Mutational analysis of an antibody Fv against an AraC/XylS-type helix-turn-helix domain

The target is an HTH araC/xylS-type domain-containing protein from Niastella, and the sequence used may represent a single domain of it.

Target sequence: MKRSTTLSVQDINRVQEAAQILARHLSQDITIKELAGLVLLSEKKLKLGFKHEFEMGVHAYLRYIRLEKVKELLVQNKPLKAIAKESGFKSESGLSKTFKKVVGVTPGEWKTRYEQLDRVI

Starting Fv, heavy and light chains: VH: EVQLVESGGGLVQPGGSLRLSCAASGFRIRFHYIHWVRQAPGKGLEWVASISLLFDFSSYADSVKGRFTISADTSKNTAYLQMNSLRAEDTAVYYCARLNSEDDDLDFAYDYWGQGTLVTVSS VL: DIQMTQSPSSLSASVGDRVTITCRASQSIGNDLAWYQQKPGKAPKLLIYSASSLESGVPSRFSGSRSGTDFTLTISSLQPEDFATYYCQQLYNGPPGQTFGQGTKVEIK

Folding the sequences together gives this model.
């Protein structure tokens, strides 16, 4: 039985390369079409590959790595305005709302918890 | 097929401990929030604890903070709830549930639930 | 934090009736509300997400709507399998702030 949406090992490697391109260009608005072209995949295969490899869509993956960058910059004591720019968020308020909704606490609350508990052990 | 199966419930005396398991199949817990929600007999749903391995974050309801610990083992694709210092008011059916976090525009809901495991705390 | 006030706590209805259940949020939560159905001895089942979006496989007689901080679940023509308890849940914040309404039991008249 043949599946029309089966991903090869090479397709999976190209999906992983696409993820690395996003990580190197967090602040850029790379479209799904452009990203697929850069790694020599169709848009359909790129979308299916992200679901297969990360169990999330391309936009959701970009949001995830942007939020992880926000955590890194918070530890460096940068102001939220600078963090938003460097992590690819359009505004401080957009960053704060997304961080709270997805991570579960505000950026400030996360930083306070990180400094008190996770760093000691 | 996405499935969640809880286990580890039972009868325990006040002050005792139990460890609940939530075995996942059809998805990888590494990429999802997993929640524990409990329901006392004849009562409503109460959120207990959550873990995200993706964001390296966990949280607890005030009623269980300091007594319960949520954890996960990706090699077994299983989440756990360690319950210590159990009290009569912890008596409930404990469900695990998955937060949908895929392609939606942050349109969150608990899209899959296990069948539940009963915890009874009684002397 | 965000309180979800669900009403009524119970109601009696006949097969074929139009049933309406309401949740009110203590503050603005946008469309970040889900509805669940729970039958006795069973786990909750997702019906509606994002206030008005029908989950796959849920019958079209179920619908959700929002007016400000008031959210409504409607069953247009009640069926025998719809006798259950219904819960709303706000998901405006991450897990520490996600709360359930108290539930509405729909009973046969």
């Amino acid at each position: 039985m043949k599946r029309s949406t089966t991903l090869s090992v090479q397709d999976i490697n190209r999906v992983q390369e696409a993820a690395q391109i996003l990580a190197r260009h967090l602040s850029q608005d790379i479209t799904i079409k452009e990203l697929a072209g850069l790694v020599l995949l169709s848009e359909k295969k790129l979308k299916l590959g992200f679901k297969h490899e990360f169990e999330m869509g391309v936009h959701a993956y970009l949001r995830y790595i942007r939020l992880e960058k926000v955590k890194e910059l918070l530890v460096q004591n940068k102001p939220l305005k600078a963090i938003a720019k460097e992590s690819g968020f359009k505004s401080e308020s957009g960053l704060s709302k997304t961080f709270k909704k997805v991570v579960g606490v505000t950026p400030g609350e996360w930083k306070t918890r990180y400094e008190q508990l996770d760093r000691v052990i | 097929e996405v499935q969640l199966v809880e286990s580890g419930g039972g009868l325990v005396q006040p002050g005792g401990s139990l460890r609940l398991s939530c075995a996942a199949s059809g998805f990888r817990i590494r990429f999802h929030y997993i929640h524990w929600v409990r329901q006392a007999p004849g009562k409503g749903l109460e959120w207990v604890a959550s873990i995200s391995l993706l964001f390296d974050f966990s949280s607890y309801a005030d009623s269980v903070k300091g007594r319960f610990t949520i954890s996960a083992d990706t090699s077994k694709n299983t989440a756990y709830l360690q319950m210590n210092s159990l009290r009569a008011e912890d008596t409930a059916v404990y469900y695990c549930a998955r937060l949908n976090s895929e392609d939606d525009d942050l349109d969150f809901a608990y899209d899959y639930w296990g069948q539940g495991t009963l915890v009874t705390v009684s002397s | 934090d965000i309180q979800m006030t669900q009403s009524p706590s119970s109601l009696s209805a006949s097969v074929g009736d139009r049933v309406t259940i309401t949740c009110r949020a203590s503050q603005s939560i946008g469309n970040d509300l889900a509805w669940y159905q729970q039958k006795p001895g069973k786990a909750p089942k997702l019906l509606i997400y994002s206030a008005s979006s029908l989950e796959s496989g849920v019958p079209s007689r179920f619908s959700g709507s929002r007016s400000g901080t008031d959210f409504t679940l409607t069953i247009s023509s009640l069926q025998p399998e719809d006798f259950a308890t219904y819960y709303c849940q706000q998901l405006y914040n991450g897990p520490p702030g996600q709360t359930f309404g108290q539930g509405t039991k729909v009973e046969i008249k």

The site comprises helical segments of the target (K51–F54, V58–K71, K100–V103, W110 and R113) and loops at E55–G57 and G104–V105. Numbering is sequential along each chain, with binder residues marked heavy or light. Every structure and binding outcome reported here is computed rather than measured. Each variant is built on and compared with the template, the best design so far, which changes only where stated.

1. Heavy F55P is combined with light Y92F. Heavy F55 packs against target Y64, L67, V102 and V103, its backbone hydrogen-bonding to K71, while light Y92 grazes target K101. The variant shows a large loss of predicted affinity. No reliable pose emerges; proline plausibly removes a hydrophobic anchor and distorts CDR-H2, although the mutations are not separated.

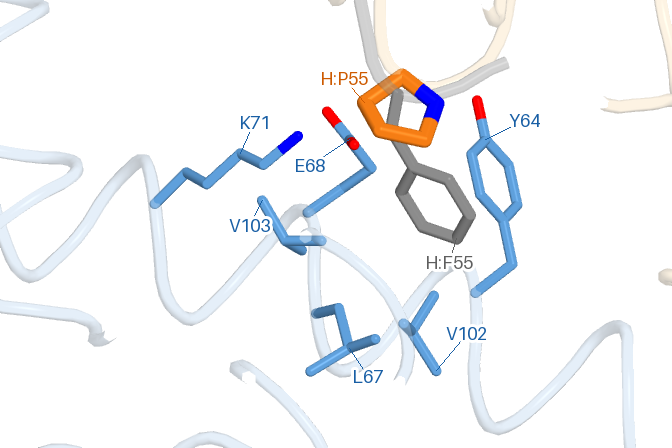
Heavy F55P near target Y64, L67, K71, V102 and V103, with the old side chain gray, the new one orange and target residues blue. In every panel, a dashed line is a polar contact in that particular model; the discussion ignores those that don't recur across predictions.

2. Heavy D103W accompanies light Y92T and N93S. Heavy D103 and light Y92 skim target K51 and K101, respectively, and light N93 rests on target K100. With these in place, the modelled binder appears roughly to match the template. The tryptophan reaches target A60 and V102 and bonds to R63 through its backbone, while the light-chain contacts persist. The added surface brings no evident net benefit.

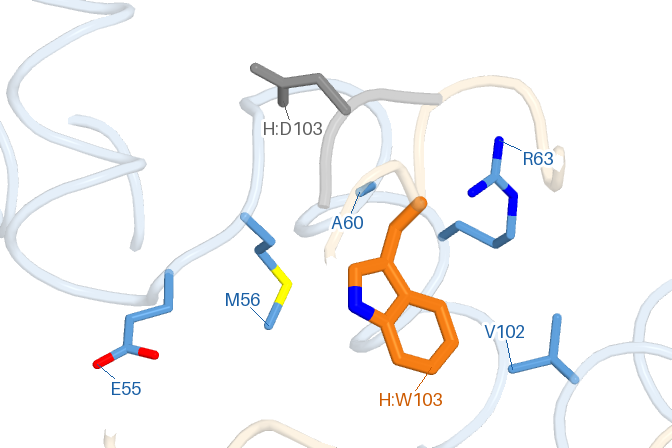
Heavy D103W near target A60, R63 and V102, with the old binder overlaid on the new pose.

3. Heavy H32Y and light P96Y replace a histidine hydrogen-bonded to target E55 and a proline lying against target G104. The binder is expected to bind much less tightly. Heavy Y32 keeps the bond, but light Y96 scarcely reaches G104. Despite gains elsewhere, light N93 and G94 release target K100 and heavy F55 leaves target L67, suggesting that the larger rings unsettle the fit.

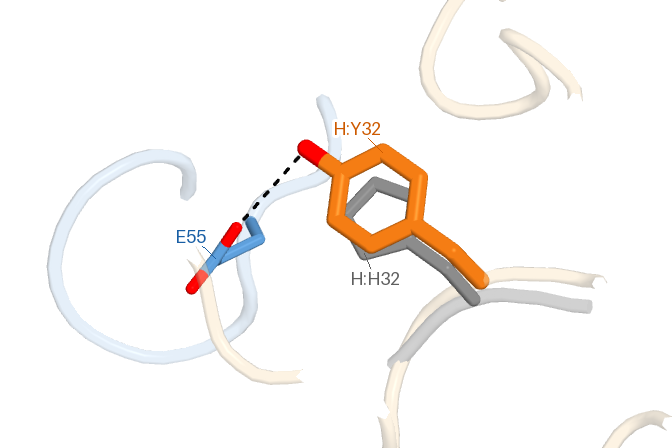
Heavy H32Y beside target E55.

4. Heavy F27A alters a residue at the edge of target E55, and heavy F55D replaces the ring on the target's Y64/L67/V102/V103 patch. Binding is expected to decrease sharply. Heavy A27 remains marginal. Heavy D55 forms a salt bridge with target K71 but abandons the patch and approaches the like-charged E68, while heavy Y33 loses its bond to target V103. An ion pair seems a poor substitute for this nonpolar packing.

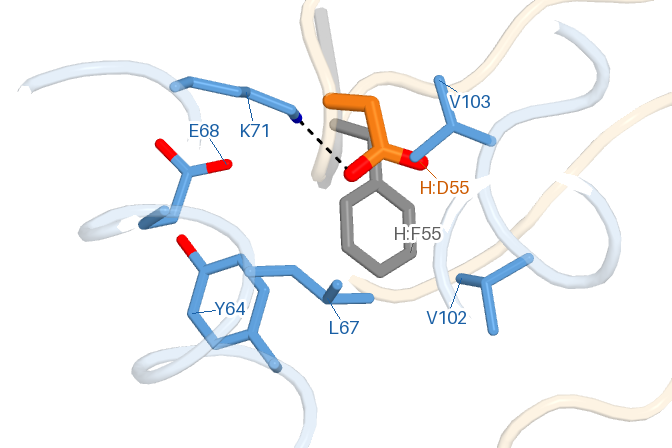
Heavy F55D near target Y64, L67, E68, K71, V102 and V103.

5. Heavy F27N is paired with heavy L54E. The phenylalanine brushes target E55, and the leucine sits on target M56 and Y64. Should both be made, predicted recognition deteriorates greatly. Heavy N27 still brushes E55, whereas heavy E54 retains only Y64. A carboxylate is probably costly to bury against this nonpolar surface, though heavy F27N may contribute.

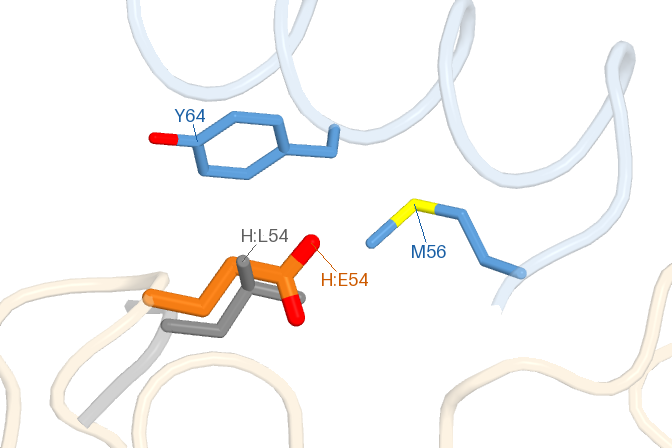
Heavy L54E beside target M56 and Y64.

6. Light L91D and G94Y replace a leucine that grazes target K101 and a glycine sharing a backbone hydrogen bond with target K100. According to the model, the pair likely has little effect on binding. Light D91 gains a salt bridge and a backbone bond to K101, while light Y94 gives up the K100 bond for glancing contacts. The changes may cancel.

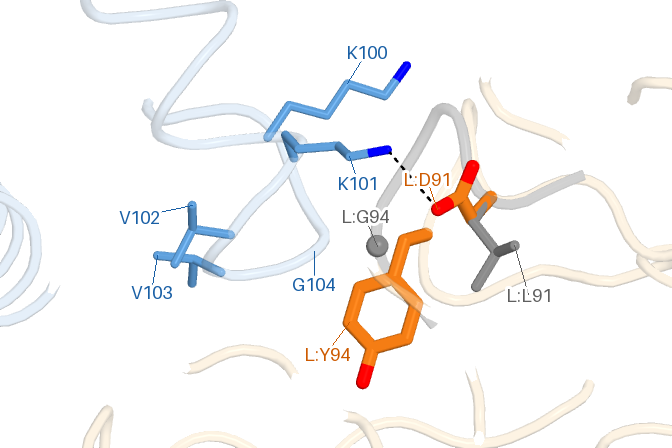
Light G94Y and L91D along target K100–G104.

7. Heavy R28K and F31L alter CDR-H1. The arginine forms a salt bridge with target E55 and bonds to the H52 backbone, and the phenylalanine covers target F54 and E55. Predicted affinity falls steeply. Both replacements still touch E55, but the salt bridge, the H52 bond and the F54 packing disappear, as does heavy F55's contact with target L67. Conserving charge and hydrophobicity seems insufficient without the branched guanidinium and the aromatic ring.

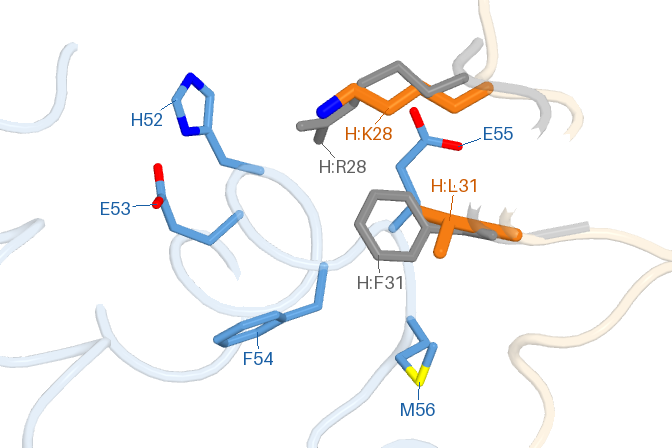
Heavy R28K and F31L along target H52–M56.

8. Heavy F27L changes the residue bordering target E55, and light G94D the backbone partner of target K100. The modelled binder appears to perform about as well as the template. Heavy L27 stays peripheral, and light D94 trades the K100 bond for contact with target G104, which light P96 relinquishes. As in variant 6, that bond seems dispensable.

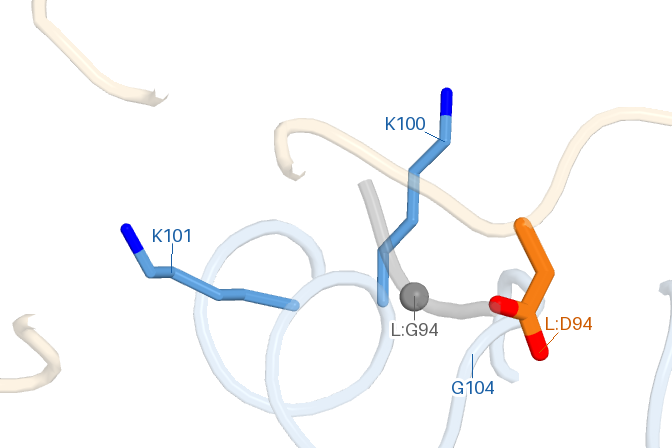
Light G94D near target K100, K101 and G104.

9. Heavy F27R, F57Y and F108L replace rings that respectively skim target E55, lie on V105 and R113, and pack against K101. The binder is expected to bind less tightly. Heavy R27 now packs on E55, heavy Y57 adds target W110, and heavy L108 keeps K101. These contacts do not explain the decline.

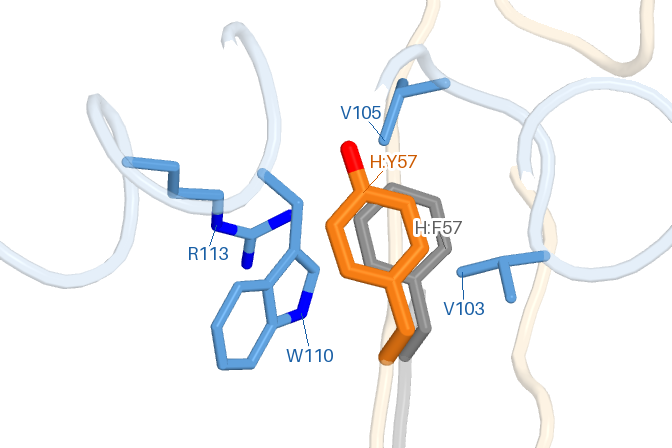
Heavy F57Y near target V103, V105, W110 and R113.

10. Heavy D103S and light Y92K alter residues only loosely touching target K51 and K101, respectively. Binding is expected to increase, and both mutations enter the template. Light K92 remains marginal, but the backbones of heavy S103 and light L91 now bond to target R63 and K101, respectively. The CDR3 loops may seat better, although variant 2 makes the R63 bond without improving, and neither mutation can be credited alone.

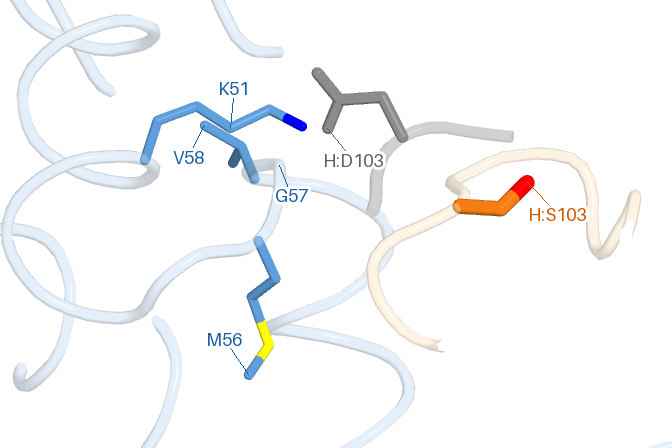
Heavy D103S near target K51, M56, G57 and V58.

11. Heavy F27S and L54P accompany light L91A. The original residues respectively brush target E55, pack on M56 and Y64, and bond to K101 through the backbone. Should these be made, predicted recognition deteriorates severely. Heavy S27 bonds to E55 and light A91 keeps its bond, but heavy P54 loses M56, and hydrogen bonds to target V103 and K100 lapse elsewhere. Proline may both underfill the leucine's place and strain CDR-H2.

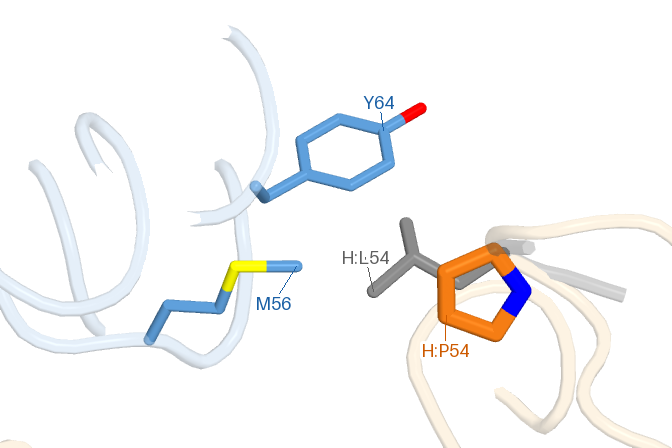
Heavy L54P beside target M56 and Y64.

12. Heavy L54F and F108P replace the leucine on target M56 and Y64 and a phenylalanine now touching target K101 and V102. The model indicates that the pair likely diminishes binding greatly. Heavy F54 keeps both partners, whereas heavy P108 loses V102 and light L91 loses its K101 bond. Proline may reshape CDR-H3, which makes new contacts elsewhere, but a poorly fitting ring at heavy 54 cannot be excluded.

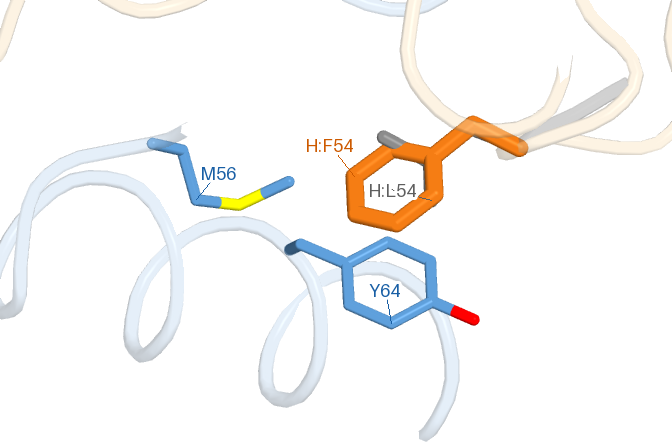
Heavy L54F beside target M56 and Y64.

13. Heavy F31K and S103V replace the ring over target F54 and E55 and the serine whose backbone bonds to target R63. The result is a large loss of predicted affinity. Heavy V103 preserves its bond, but heavy K31 loses F54 and forms no salt bridge with E55. Heavy R28 also releases target H52, among other losses. Together with variant 7, this suggests that aromatic packing on F54 matters.

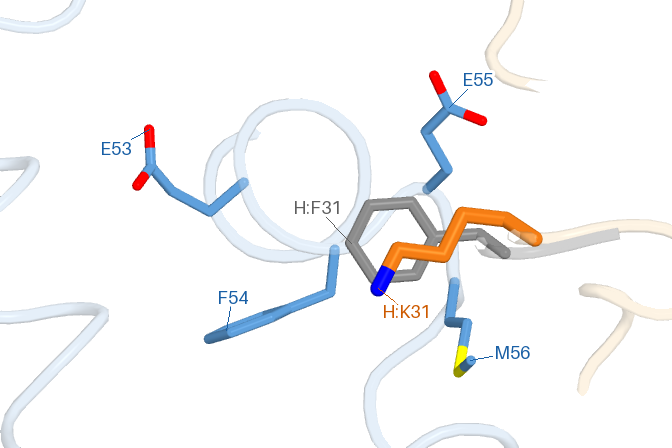
Heavy F31K along target E53–M56.

14. Heavy L54W, D104Y and L106W are introduced together. Heavy L54 contacts target M56 and Y64; heavy D104 touches target H59 and hydrogen-bonds to A60 and R63; heavy L106 lies on target R63 and K101. The modelled binder appears to underperform the template. Heavy W54 exchanges M56 for target Y61 and E68, heavy Y104 retains only H59, and heavy W106 gains target V102 as heavy F108 loses it. Added bulk seemingly fails to repay the lost hydrogen bonds.

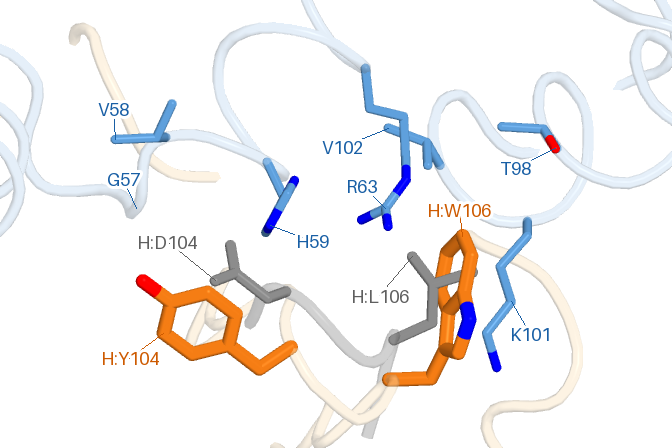
Heavy D104Y and L106W near target H59, R63, K101 and V102.

15. Light N93D and P96E replace residues resting on target K100 and G104, respectively. The binder is expected to bind more tightly, and both mutations are carried forward. Light D93 stays on K100, light E96 forms a salt bridge with target R113, and light P95 takes over G104. Charge complementarity with this basic edge plausibly outweighs the loss of backbone bonds from heavy S58 and light L91, and the approach of heavy K65 to R113.

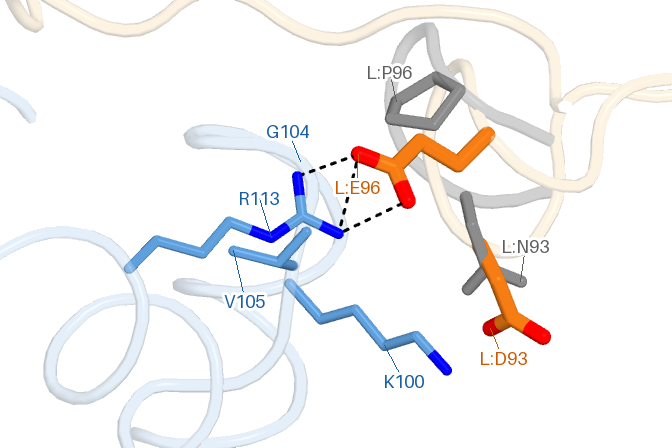
Light N93D and P96E near target K100, G104, V105 and R113.

16. Heavy L99E, light G97F and light Q98R alter positions with no persistent target contact. Binding is expected to increase, and all three join the template. Light F97 packs against target K100 and V105, light R98 grazes target K101, and heavy E99 still makes no lasting contact. Light L91 also recovers its K101 bond. The new ring offers the most direct explanation, though indirect effects of the other mutations remain possible.

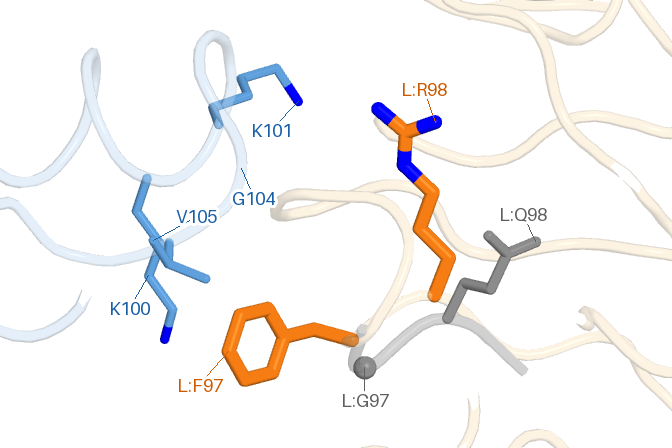
Light G97F and Q98R near target K100, K101, G104 and V105.

Variant 16 is the best design overall, with a confidently modelled interface and far better predicted binding than the starting Fv. It carries heavy L99E and D103S and light Y92K, N93D, P96E, G97F and Q98R. In this model, light D93 also forms a salt bridge with target K100.

Final sequences: VH: EVQLVESGGGLVQPGGSLRLSCAASGFRIRFHYIHWVRQAPGKGLEWVASISLLFDFSSYADSVKGRFTISADTSKNTAYLQMNSLRAEDTAVYYCARENSESDDLDFAYDYWGQGTLVTVSS VL: DIQMTQSPSSLSASVGDRVTITCRASQSIGNDLAWYQQKPGKAPKLLIYSASSLESGVPSRFSGSRSGTDFTLTISSLQPEDFATYYCQQLKDGPEFRTFGQGTKVEIK

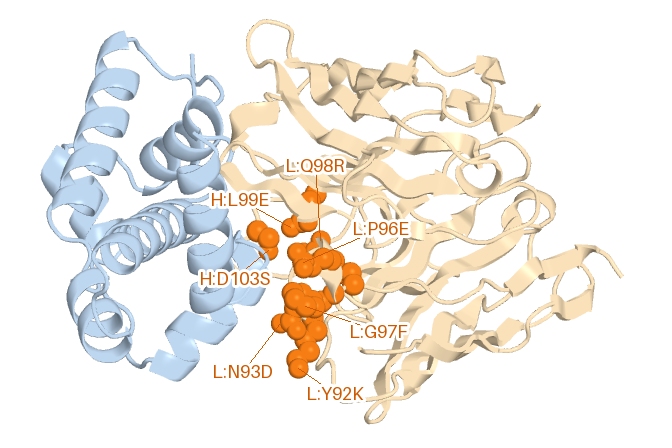
The final complex, with the target pale blue, the binder pale orange and side chains differing from the start as orange spheres.

Bearing in mind that no mutation is tested alone, the predictions favor keeping the heavy-chain core: arginine at 28 and histidine at 32 for target E55, phenylalanine at 31 for target F54, leucine at 54 for target M56 and Y64, and phenylalanine at 55 for the target's Y64/L67/V102/V103 patch. They also favor retaining heavy F57 on target V105 and R113, heavy F108 on target K101 and V102, and heavy D104 for its hydrogen bonds, beside a small serine at heavy 103. In the light chain, they favor acidic residues at 93 and 96 facing target K100 and R113, and an aromatic ring at 97 against target K100 and V105. They disfavor charges at heavy 31, 54 and 55, proline at heavy 54, 55 and 108, and larger rings where the existing side chain already fits.